Researcher: Two sequences to begin with, the target's and the antibody Fv's.
Target, the thioredoxin domain of rice 5'-adenylylsulfate reductase-like 2: GDAAPVCTRPSAAEAIVGSPEACRSPLRRPLGVTEGDDAILARAVNLLHANKEDFAAVLFYASWCPFSQECRLRFEKLACIFPTIRHLAIEESTVRLRTRYRYGIHGYPTLFLINSTVRVRYHGPRTVKSLAAFYNDVSG
Starting binder, heavy chain (HC) and light chain (LC): VH: DVQLQESGPSLVKPSQTLSLTCSVTGDSISDNQWSWIRKFPGNRLEYMGFVDYDGNTYYNPSLKSRISITRDTSKNQYYLDLNSVTTEDTATYYCANRAGPYWGQGTLVTVSA VL: DIVLTQSPATLSVTPGNSVSLSCRASQSIYLSLHWYQQKSHESPRLLIKYRSDRLSGIPSRFSGSGSGTDFTLSINSVETEDFGMYFCQQTFSLPRTFGGGTKLEIK

Structure prediction before any mutation:
């Protein structure tokens, strides 16, 4: 299949269309995308291993990358559509080198759905429709 | 747990090279990305540049190739060299991890005859 | 370079009242806007990253909002320890740039 474009090194950014509004949830804590780092990622993985959560969605992105910023905005919409899945956005400058290697990150954005046993990398188009289909296929 | 400390001269003469060291504890230099930022009199902050995991650098074009950022993984330090300084380079210099939130306490460098 | 324009340059407030500090970008920077506080003779302290994500240890009276080009730092019920300089920073485009700052001072 066709791979969506990625960024591998910082460059001058270009404008990206649209900035959709993040959703509001009536739940106990505001839902949506959490900006994370290695420590927050490790804690989220521990919750999955402890079976306290079923899935987490993890987006590795670069603030200097237009493709990443576009995906980051769509990731916010996915957090509204799938409020039971924790959504973590992890900007590349917060990521230690060992984590980059562990997740096989060679470009940005990179998206995973993770449960207690598997880590599934997304390779398709970065539209909300295609991403939602991926979530449904992986999480059942 | 991560701590950064700047060191170097507080007074530098015009046309000389300003050289500063950032000593890092609680993290490995090679496992993160590191930057230099300076604050001029009058509260203007300028991002000078960074060095990444592979030792590659990005420098603010405003510094017109006068800047060099290097590191020494055996000493867990990284460095700023700023060539051909003028009085306009008088500022407080900070080292920081690229993402934040870890900053050194800053060191004032005055450039004067 | 992306220019960040902060307003007002100086904001005088009586402790207990609430304030809003503005940062406007010369082009869309999406959510890549961060807020720092700096008191005299201290290093900048990161308060909020990516528009609205407050760092651990930062009091809940600080909040960030906005999108695209217009961003706001809100401080509810200002305390005496909050006086100082506030800077916005963008990380969308290289070079990263800072705003000119807003001085928050006692009225």
């Amino acid at each position: 299949g066709d791979a969506a474009p990625v960024c591998t090194r910082p460059s001058a950014a270009e404008a990206i269309v649209g900035s959709p509004e993040a959703c509001r949830s009536p739940l106990r804590r505001p839902l949506g995308v959490t900006e994370g780092d290695d420590a927050i990622l490790a804690r989220a993985v521990n919750l999955l291993h402890a079976n306290k959560e079923d899935f987490a969605a993890v987006l590795f992105y670069a603030s200097w990358c237009p493709f990443s910023q576009e995906c980051r905005l769509r990731f916010e919409k996915l957090a509204c559509i799938f409020p039971t899945i924790r959504h973590l956005a992890i900007e590349e400058s917060t990521v230690r080198l060992r984590t980059r290697y562990r997740y096989g990150i060679h470009g940005y954005p990179t998206l995973f759905l993770i449960n207690s046993t598997v880590r599934v990398r997304y390779h398709g188009p970065r539209t909300v429709k295609s991403l939602a289909a991926f979530y449904n296929d992986v999480s059942g | 747990d991560v701590q950064l400390q700047e060191s170097g001269p507080s007074l530098v003469k015009p046309s000389q090279t300003l050289s500063l060291t950032c000593s890092v504890t609680g993290d490995s230099i090679s496992d993160n990305q590191w930057s230099w930022i300076r604050k001029f009199p009058g509260n203007r902050l300028e991002y000078m540049g960074f060095v990444d995991y592979d030792g590659n650098t990005y420098y603010n074009p405003s510094l017109k190739s006068r800047i060099s950022i290097t590191r020494d993984t055996s000493k867990n330090q990284y460095y700023l060299d700023l060539n051909s300084v003028t009085t306009e380079d008088t500022a407080t210099y900070y080292c920081a991890n690229r993402a934040g939130p870890y900053w050194g306490q800053g060191t004032l460098v005055t450039v004067s005859a | 370079d992306i220019v960040l324009t902060q307003s007002p340059a100086t904001l005088s407030v009586t402790p207990g009242n609430s304030v809003s500090l503005s940062c406007r970008a010369s082009q869309s920077i999406y959510l890549s806007l961060h807020w720092y506080q700096q008191k005299s003779h201290e290093s900048p302290r990161l308060l909020i990253k990516y528009r609205s994500d407050r760092l651990s240890g930062i009091p809940s009276r600080f909040s960030g909002s906005g999108s695209g080009t217009d961003f706001t730092l809100s401080i509810n019920s200002v305390e005496t320890e909050d006086f100082g300089m506030y800077f916005c920073q963008q990380t969308f485009s290289l070079p990263r740039t800072f705003g000119g700052g807003t001085k928050l001072e006692i009225k």
Where does the binder sit?

Modeller: HC covers the target's E92-Y101 stretch, which is rich in arginine: R96, R98 and R100. LC covers the S63/W64 loop, the helix carrying Q69, R72 and L73, and the loop at E35. Residues are numbered sequentially along each chain. Everything here is in silico: structures and outcomes come from a model's scoring of the interface, not from measurement, so real binding remains unknown.

Researcher: Take HC Y53Q/R98V with LC K49H. What happens?

Modeller: Predicted affinity falls sharply, and the working design stays as it is. In that design, HC Y53 in CDR-H2 packs on the target's R96, L97 and R100, and its side chain hydrogen-bonds to the backbone of V95. HC R98 in CDR-H3 forms a salt bridge with the target's E92. LC K49, a framework residue, only grazes E35 and G36. The mutant has no reliable pose to read, but losing an aromatic ring and a positive charge that faces E92 probably hurts.

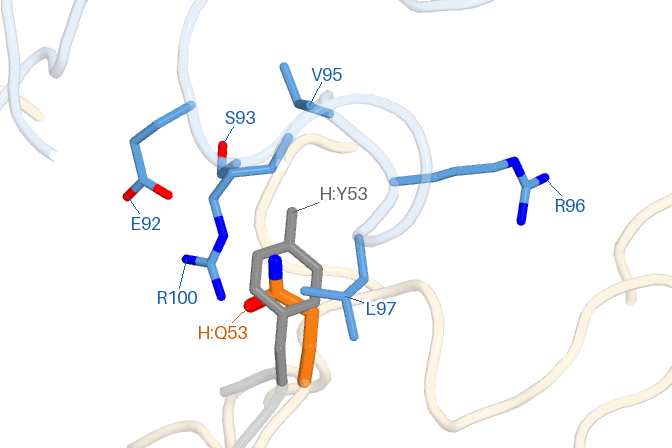
Close-up of HC Y53Q, with the old side chain in gray, the new one in orange and target residues E92, S93, V95, R96, L97 and R100 in blue. These views use one predicted model apiece and draw its polar contacts as dashes; only those that persist from model to model count as bonds in the text.

Researcher: Next, HC D31E with LC T91S?

Modeller: This mutant is predicted to bind more tightly, so both edits are carried forward. HC residue 31, in CDR-H1, keeps its salt bridges with the target's R96 and R98 and its hydrogen bonds to L97 and R98, and now packs on R98 as well as R96. Glutamate's extra length may help it reach both arginines. LC residue 91, in CDR-L3, holds S63 through its own backbone, and serine preserves that bond. HC D54 also gains a salt bridge with R100. The two edits can't be separated.

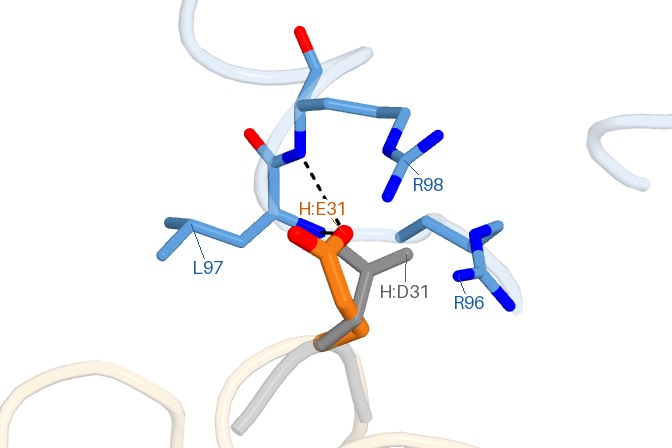
Close-up of HC D31E beside target residues R96, L97 and R98.

Researcher: And HC Q33L with LC Y30W?

Modeller: The model expects this pair to reduce affinity by a wide margin; neither edit is kept. HC Q33, in CDR-H1, hydrogen-bonds to the target's E92, and LC Y30, in CDR-L1, packs on P20. No trustworthy pose shows what replaces those contacts. Leucine cannot make a side-chain hydrogen bond to E92, which is a likely part of the problem, while tryptophan's share is unclear.

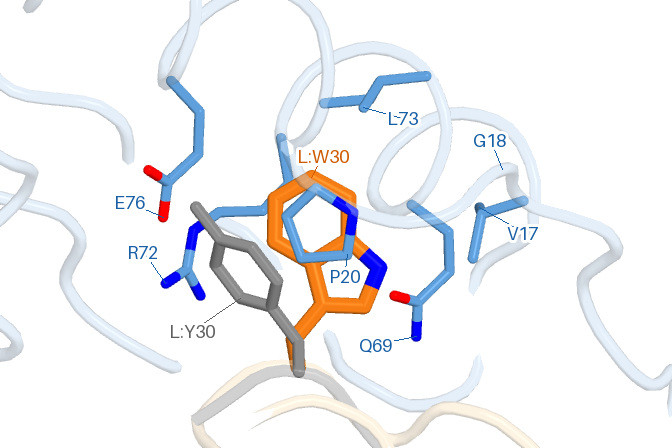
Close-up of LC Y30W, with target residues V17, G18, P20, Q69, R72, L73 and E76.

Researcher: What does HC D27L/Y53G do?

Modeller: It is much less likely to bind, by the model, so the working design is unchanged. HC D27, in CDR-H1, makes a salt bridge with the target's R96. HC Y53 packs on R96, L97 and R100, and its side chain hydrogen-bonds to the backbone of E92 and V95. The mutant's own contacts can't be read with confidence. The likely cost is a lost negative charge beside arginine, a lost aromatic ring, or both.

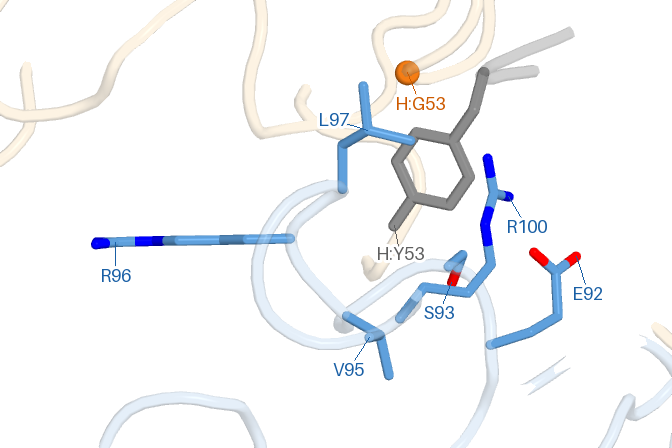
Close-up of HC Y53G near target residues E92, S93, V95, R96, L97 and R100.

Researcher: Now HC R98Y with LC D53N?

Modeller: A large drop in predicted affinity, and both edits are set aside. HC R98 pairs with the target's E92 and packs on S93; LC D53, in CDR-L2, just brushes E35. The new pose is too uncertain to interpret. Tyrosine carries no positive charge to offer E92, so HC 98 looks the likelier culprit, though the pair doesn't prove it.

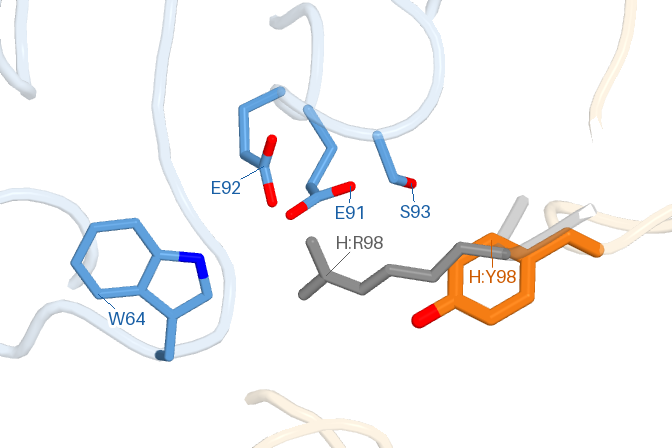
Close-up of HC R98Y with target residues W64, E91, E92 and S93.

Researcher: Try LC L31F/Y50M.

Modeller: Predicted affinity rises, and both edits join the working design. LC L31, in CDR-L1, has no steady contact, whereas F31 packs on the target's P20 and L73. In CDR-L2, Y50 packs on E35 alone, while M50 also reaches Y61 and S63. The added nonpolar contact probably helps, though LC F92 loses its packing on Q69. Which edit matters more is unknown.

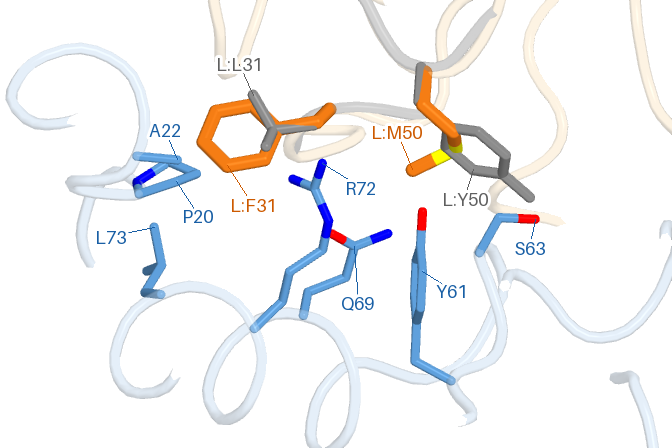
Close-up of LC L31F/Y50M around target residues P20, A22, Y61, S63, Q69, R72 and L73.

Researcher: How does LC Y30G/F31T fare?

Modeller: It is predicted to bind far more weakly, so Y30 and F31 stay. Y30 packs on the target's I16 and Q69 and hydrogen-bonds to the backbone of I16; G30 has no steady contact. F31 packs on P20 and L73; T31 only skims R72. Neighbouring LC S32 also loses its hydrogen bonds to S63 and Q69. Removing two aromatic rings at once probably strips this edge of its packing.

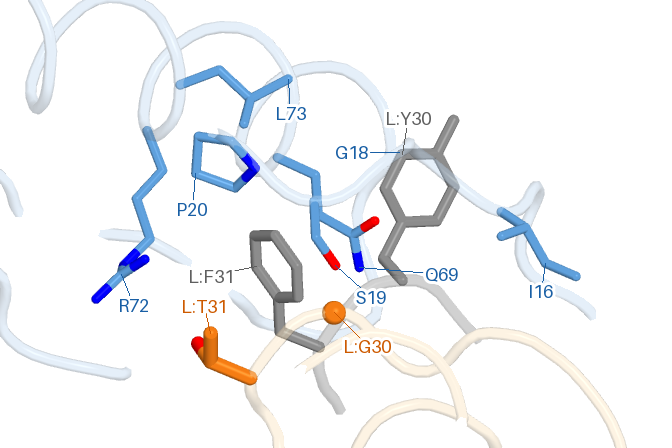
Close-up of LC Y30G/F31T with target residues I16, G18, S19, P20, Q69, R72 and L73.

Researcher: And LC F31M/S91G?

Modeller: This one is expected to reduce affinity, and the working design stands. M31 packs on the target's R72 instead of P20 and L73. At 91, the backbone hydrogen bond to S63 survives, but glycine has no side chain to make the second one that serine supplies. Either change could contribute.

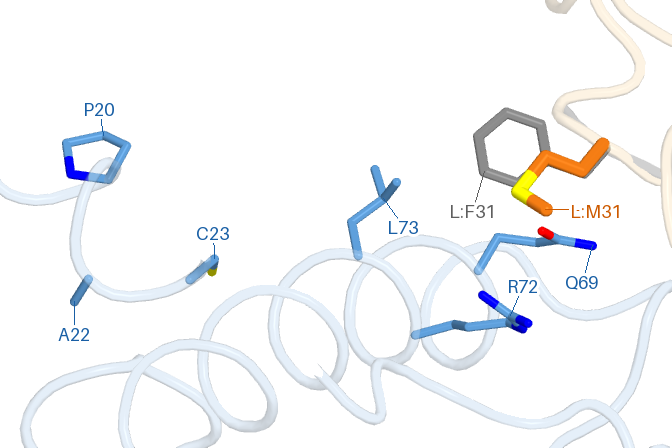
Close-up of LC F31M near target residues P20, A22, C23, Q69, R72 and L73.

Researcher: What about LC L94R, on its own?

Modeller: The mutant is more likely to bind, by the model, and R94 is carried forward. This CDR-L3 residue shifts from packing on the target's P10 and S11 to packing on S11 and A12. Being a single edit, it earns the credit, but those contacts don't explain the gain.

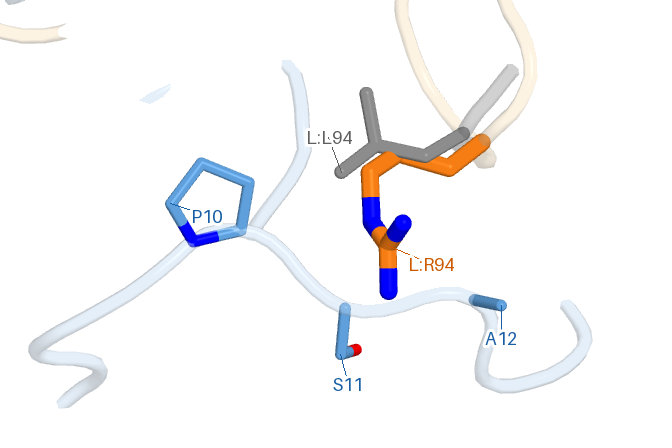
Close-up of LC L94R beside target residues P10, S11 and A12.

Researcher: Then LC S32E/F92Q?

Modeller: Predicted affinity falls steeply; neither edit is retained. S32 hydrogen-bonds to the target's S63 and Q69, and E32 still does. F92, in CDR-L3, packs on W64 and P66, while Q92 makes only glancing contacts. LC M50 and S91 each lose a contact with S63 too. The missing aromatic packing is a plausible cause, but glutamate's new charge may also matter.

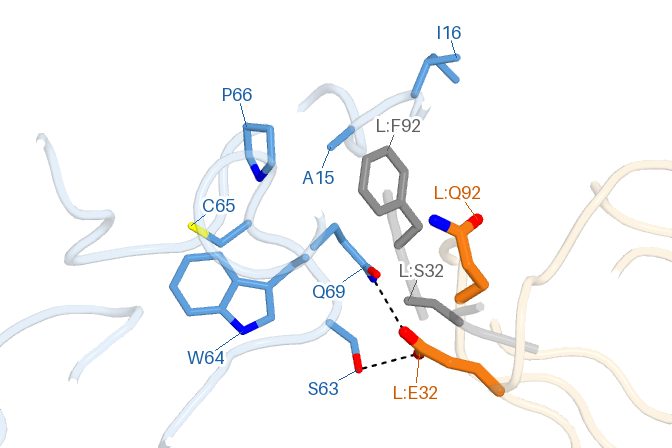
Close-up of LC S32E/F92Q with target residues A15, I16, S63, W64, C65, P66 and Q69.

Researcher: HC E31D/Y58A?

Modeller: It is predicted to bind more weakly, so E31 and Y58 remain. D31 keeps the salt bridge with the target's R98 and the hydrogen bonds, but no longer packs on R98. HC Y58, in CDR-H2, hydrogen-bonds to R9 and packs on P10, and alanine drops both. The shorter acid fits the earlier pattern at 31, though Y58A clouds the comparison.

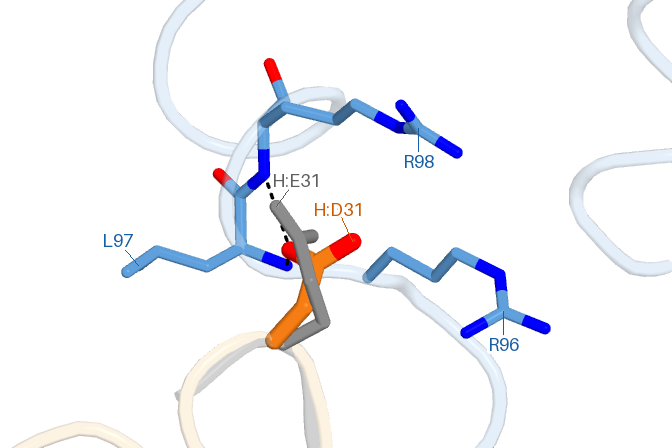
Close-up of HC E31D with target residues R96, L97 and R98.

Researcher: What of LC D53A/F92R/P95V?

Modeller: The triple mutant is expected to enhance affinity, and all three edits are kept. R92 trades packing on the target's W64 and P66 for a side-chain hydrogen bond to W64's backbone. A53 still packs on E35, and residue 95 has no steady contact before or after. Elsewhere, LC K49 gains a hydrogen bond to G36's backbone and R94 now packs on W64. Removing an acid beside E35 may ease repulsion, but the three edits can't be ranked.

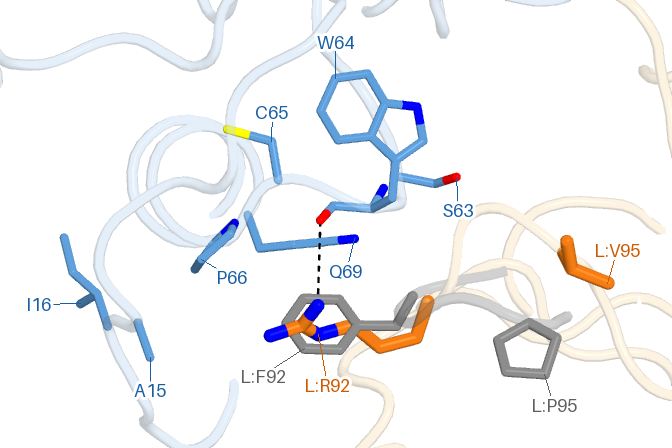
Close-up of LC F92R/P95V around target residues A15, I16, S63, W64, C65, P66 and Q69.

Researcher: HC N32Y with LC Y30A?

Modeller: Predicted affinity holds about level, so the working design doesn't change. In CDR-H1, Y32 gains packing and a hydrogen bond with the target's R96, where N32 only touches S93. A30 loses most of the packing on Q69, and LC S32 drops its bond to S63's backbone. Gains and losses may cancel.

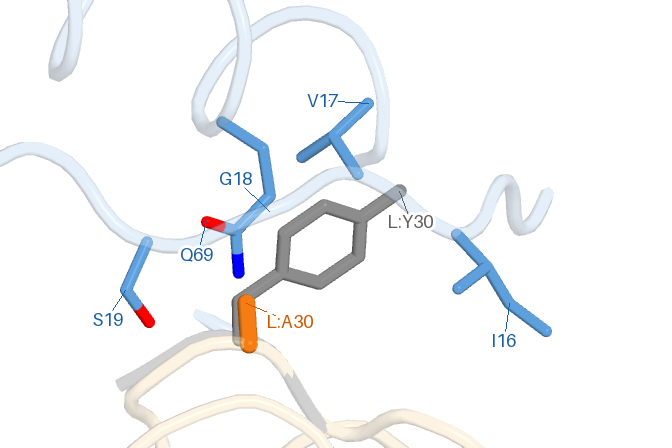
Close-up of LC Y30A with target residues I16, V17, G18, S19 and Q69.

Researcher: HC S30T with LC S93G?

Modeller: No real change is predicted, and neither edit is adopted. HC residue 30 stays at the fringe of the target's L97, and LC residue 93 at that of W64. Side chains with so little contact probably have little to give or lose.

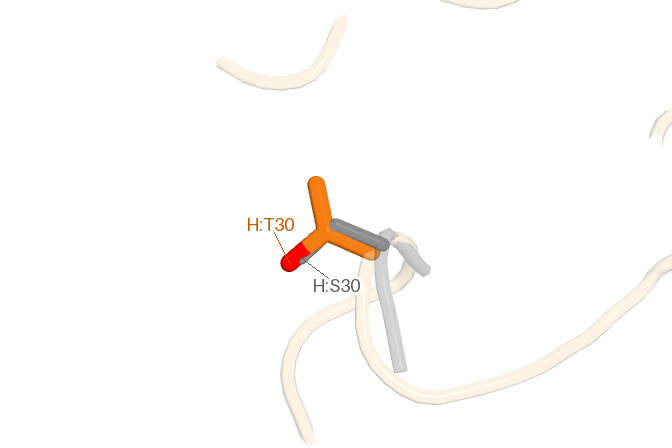
Close-up of HC S30T, with no target residue close enough to be drawn.

Researcher: And HC Y58S alone?

Modeller: The model calls it even, and Y58 stays. In the current pose neither tyrosine nor serine touches the target steadily, which fits the flat result.

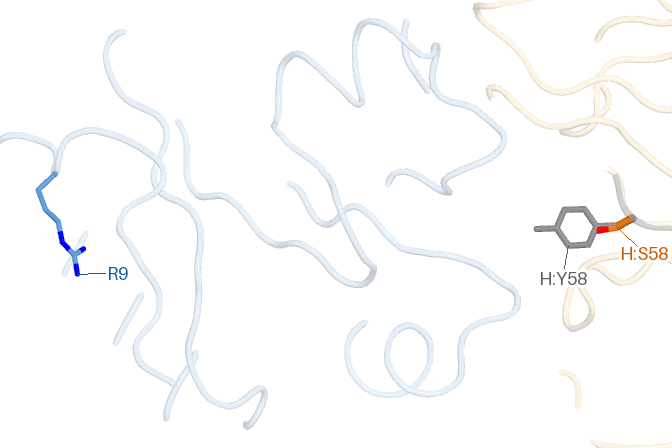
Close-up of HC Y58S near target residue R9.

Researcher: So which design leads overall?

Modeller: The one carrying HC D31E and LC L31F/Y50M/D53A/T91S/F92R/L94R/P95V. Its predicted affinity is far above the starting design's.
Final binder, HC and LC: VH: DVQLQESGPSLVKPSQTLSLTCSVTGDSISENQWSWIRKFPGNRLEYMGFVDYDGNTYYNPSLKSRISITRDTSKNQYYLDLNSVTTEDTATYYCANRAGPYWGQGTLVTVSA VL: DIVLTQSPATLSVTPGNSVSLSCRASQSIYFSLHWYQQKSHESPRLLIKMRSARLSGIPSRFSGSGSGTDFTLSINSVETEDFGMYFCQQSRSRVRTFGGGTKLEIK

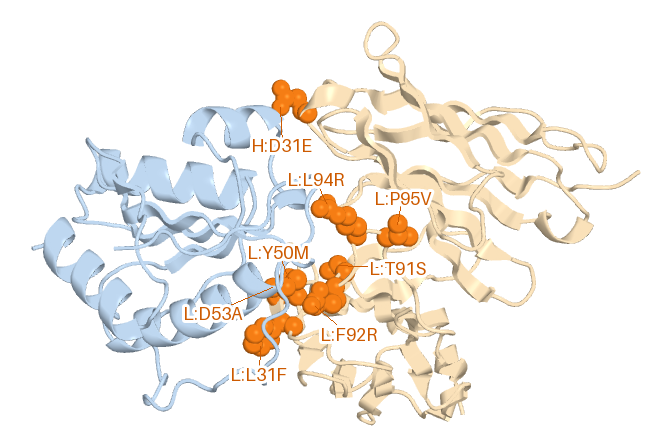
The whole final complex, with the target in pale blue, the binder in pale orange and the side chains that differ from the start as orange spheres.

Researcher: What does this target want from a binder?

Modeller: On HC, the predictions favor acids facing the arginines: D27 toward R96, and glutamate rather than aspartate at 31. They also favor Y53 for its ring, Q33 for its bond to E92, and a positive charge at 98 facing E92. Every replacement tried at 27, 33, 53 and 98 came with a large predicted loss, though always alongside another edit.

On LC, they favor phenylalanine at 31, methionine at 50 and serine at 91, all judged in combinations. Arginine at 94 is supported on its own; at 92 it arrived with two other edits. Y30 is less certain: glycine and tryptophan appeared in poor mutants, alanine in a neutral one.

What to avoid is stripping charge from HC 27 or 98, shrinking HC 53 or LC 31, and, more tentatively, putting glutamate at LC 32. HC 58 looks free to vary, at least to serine.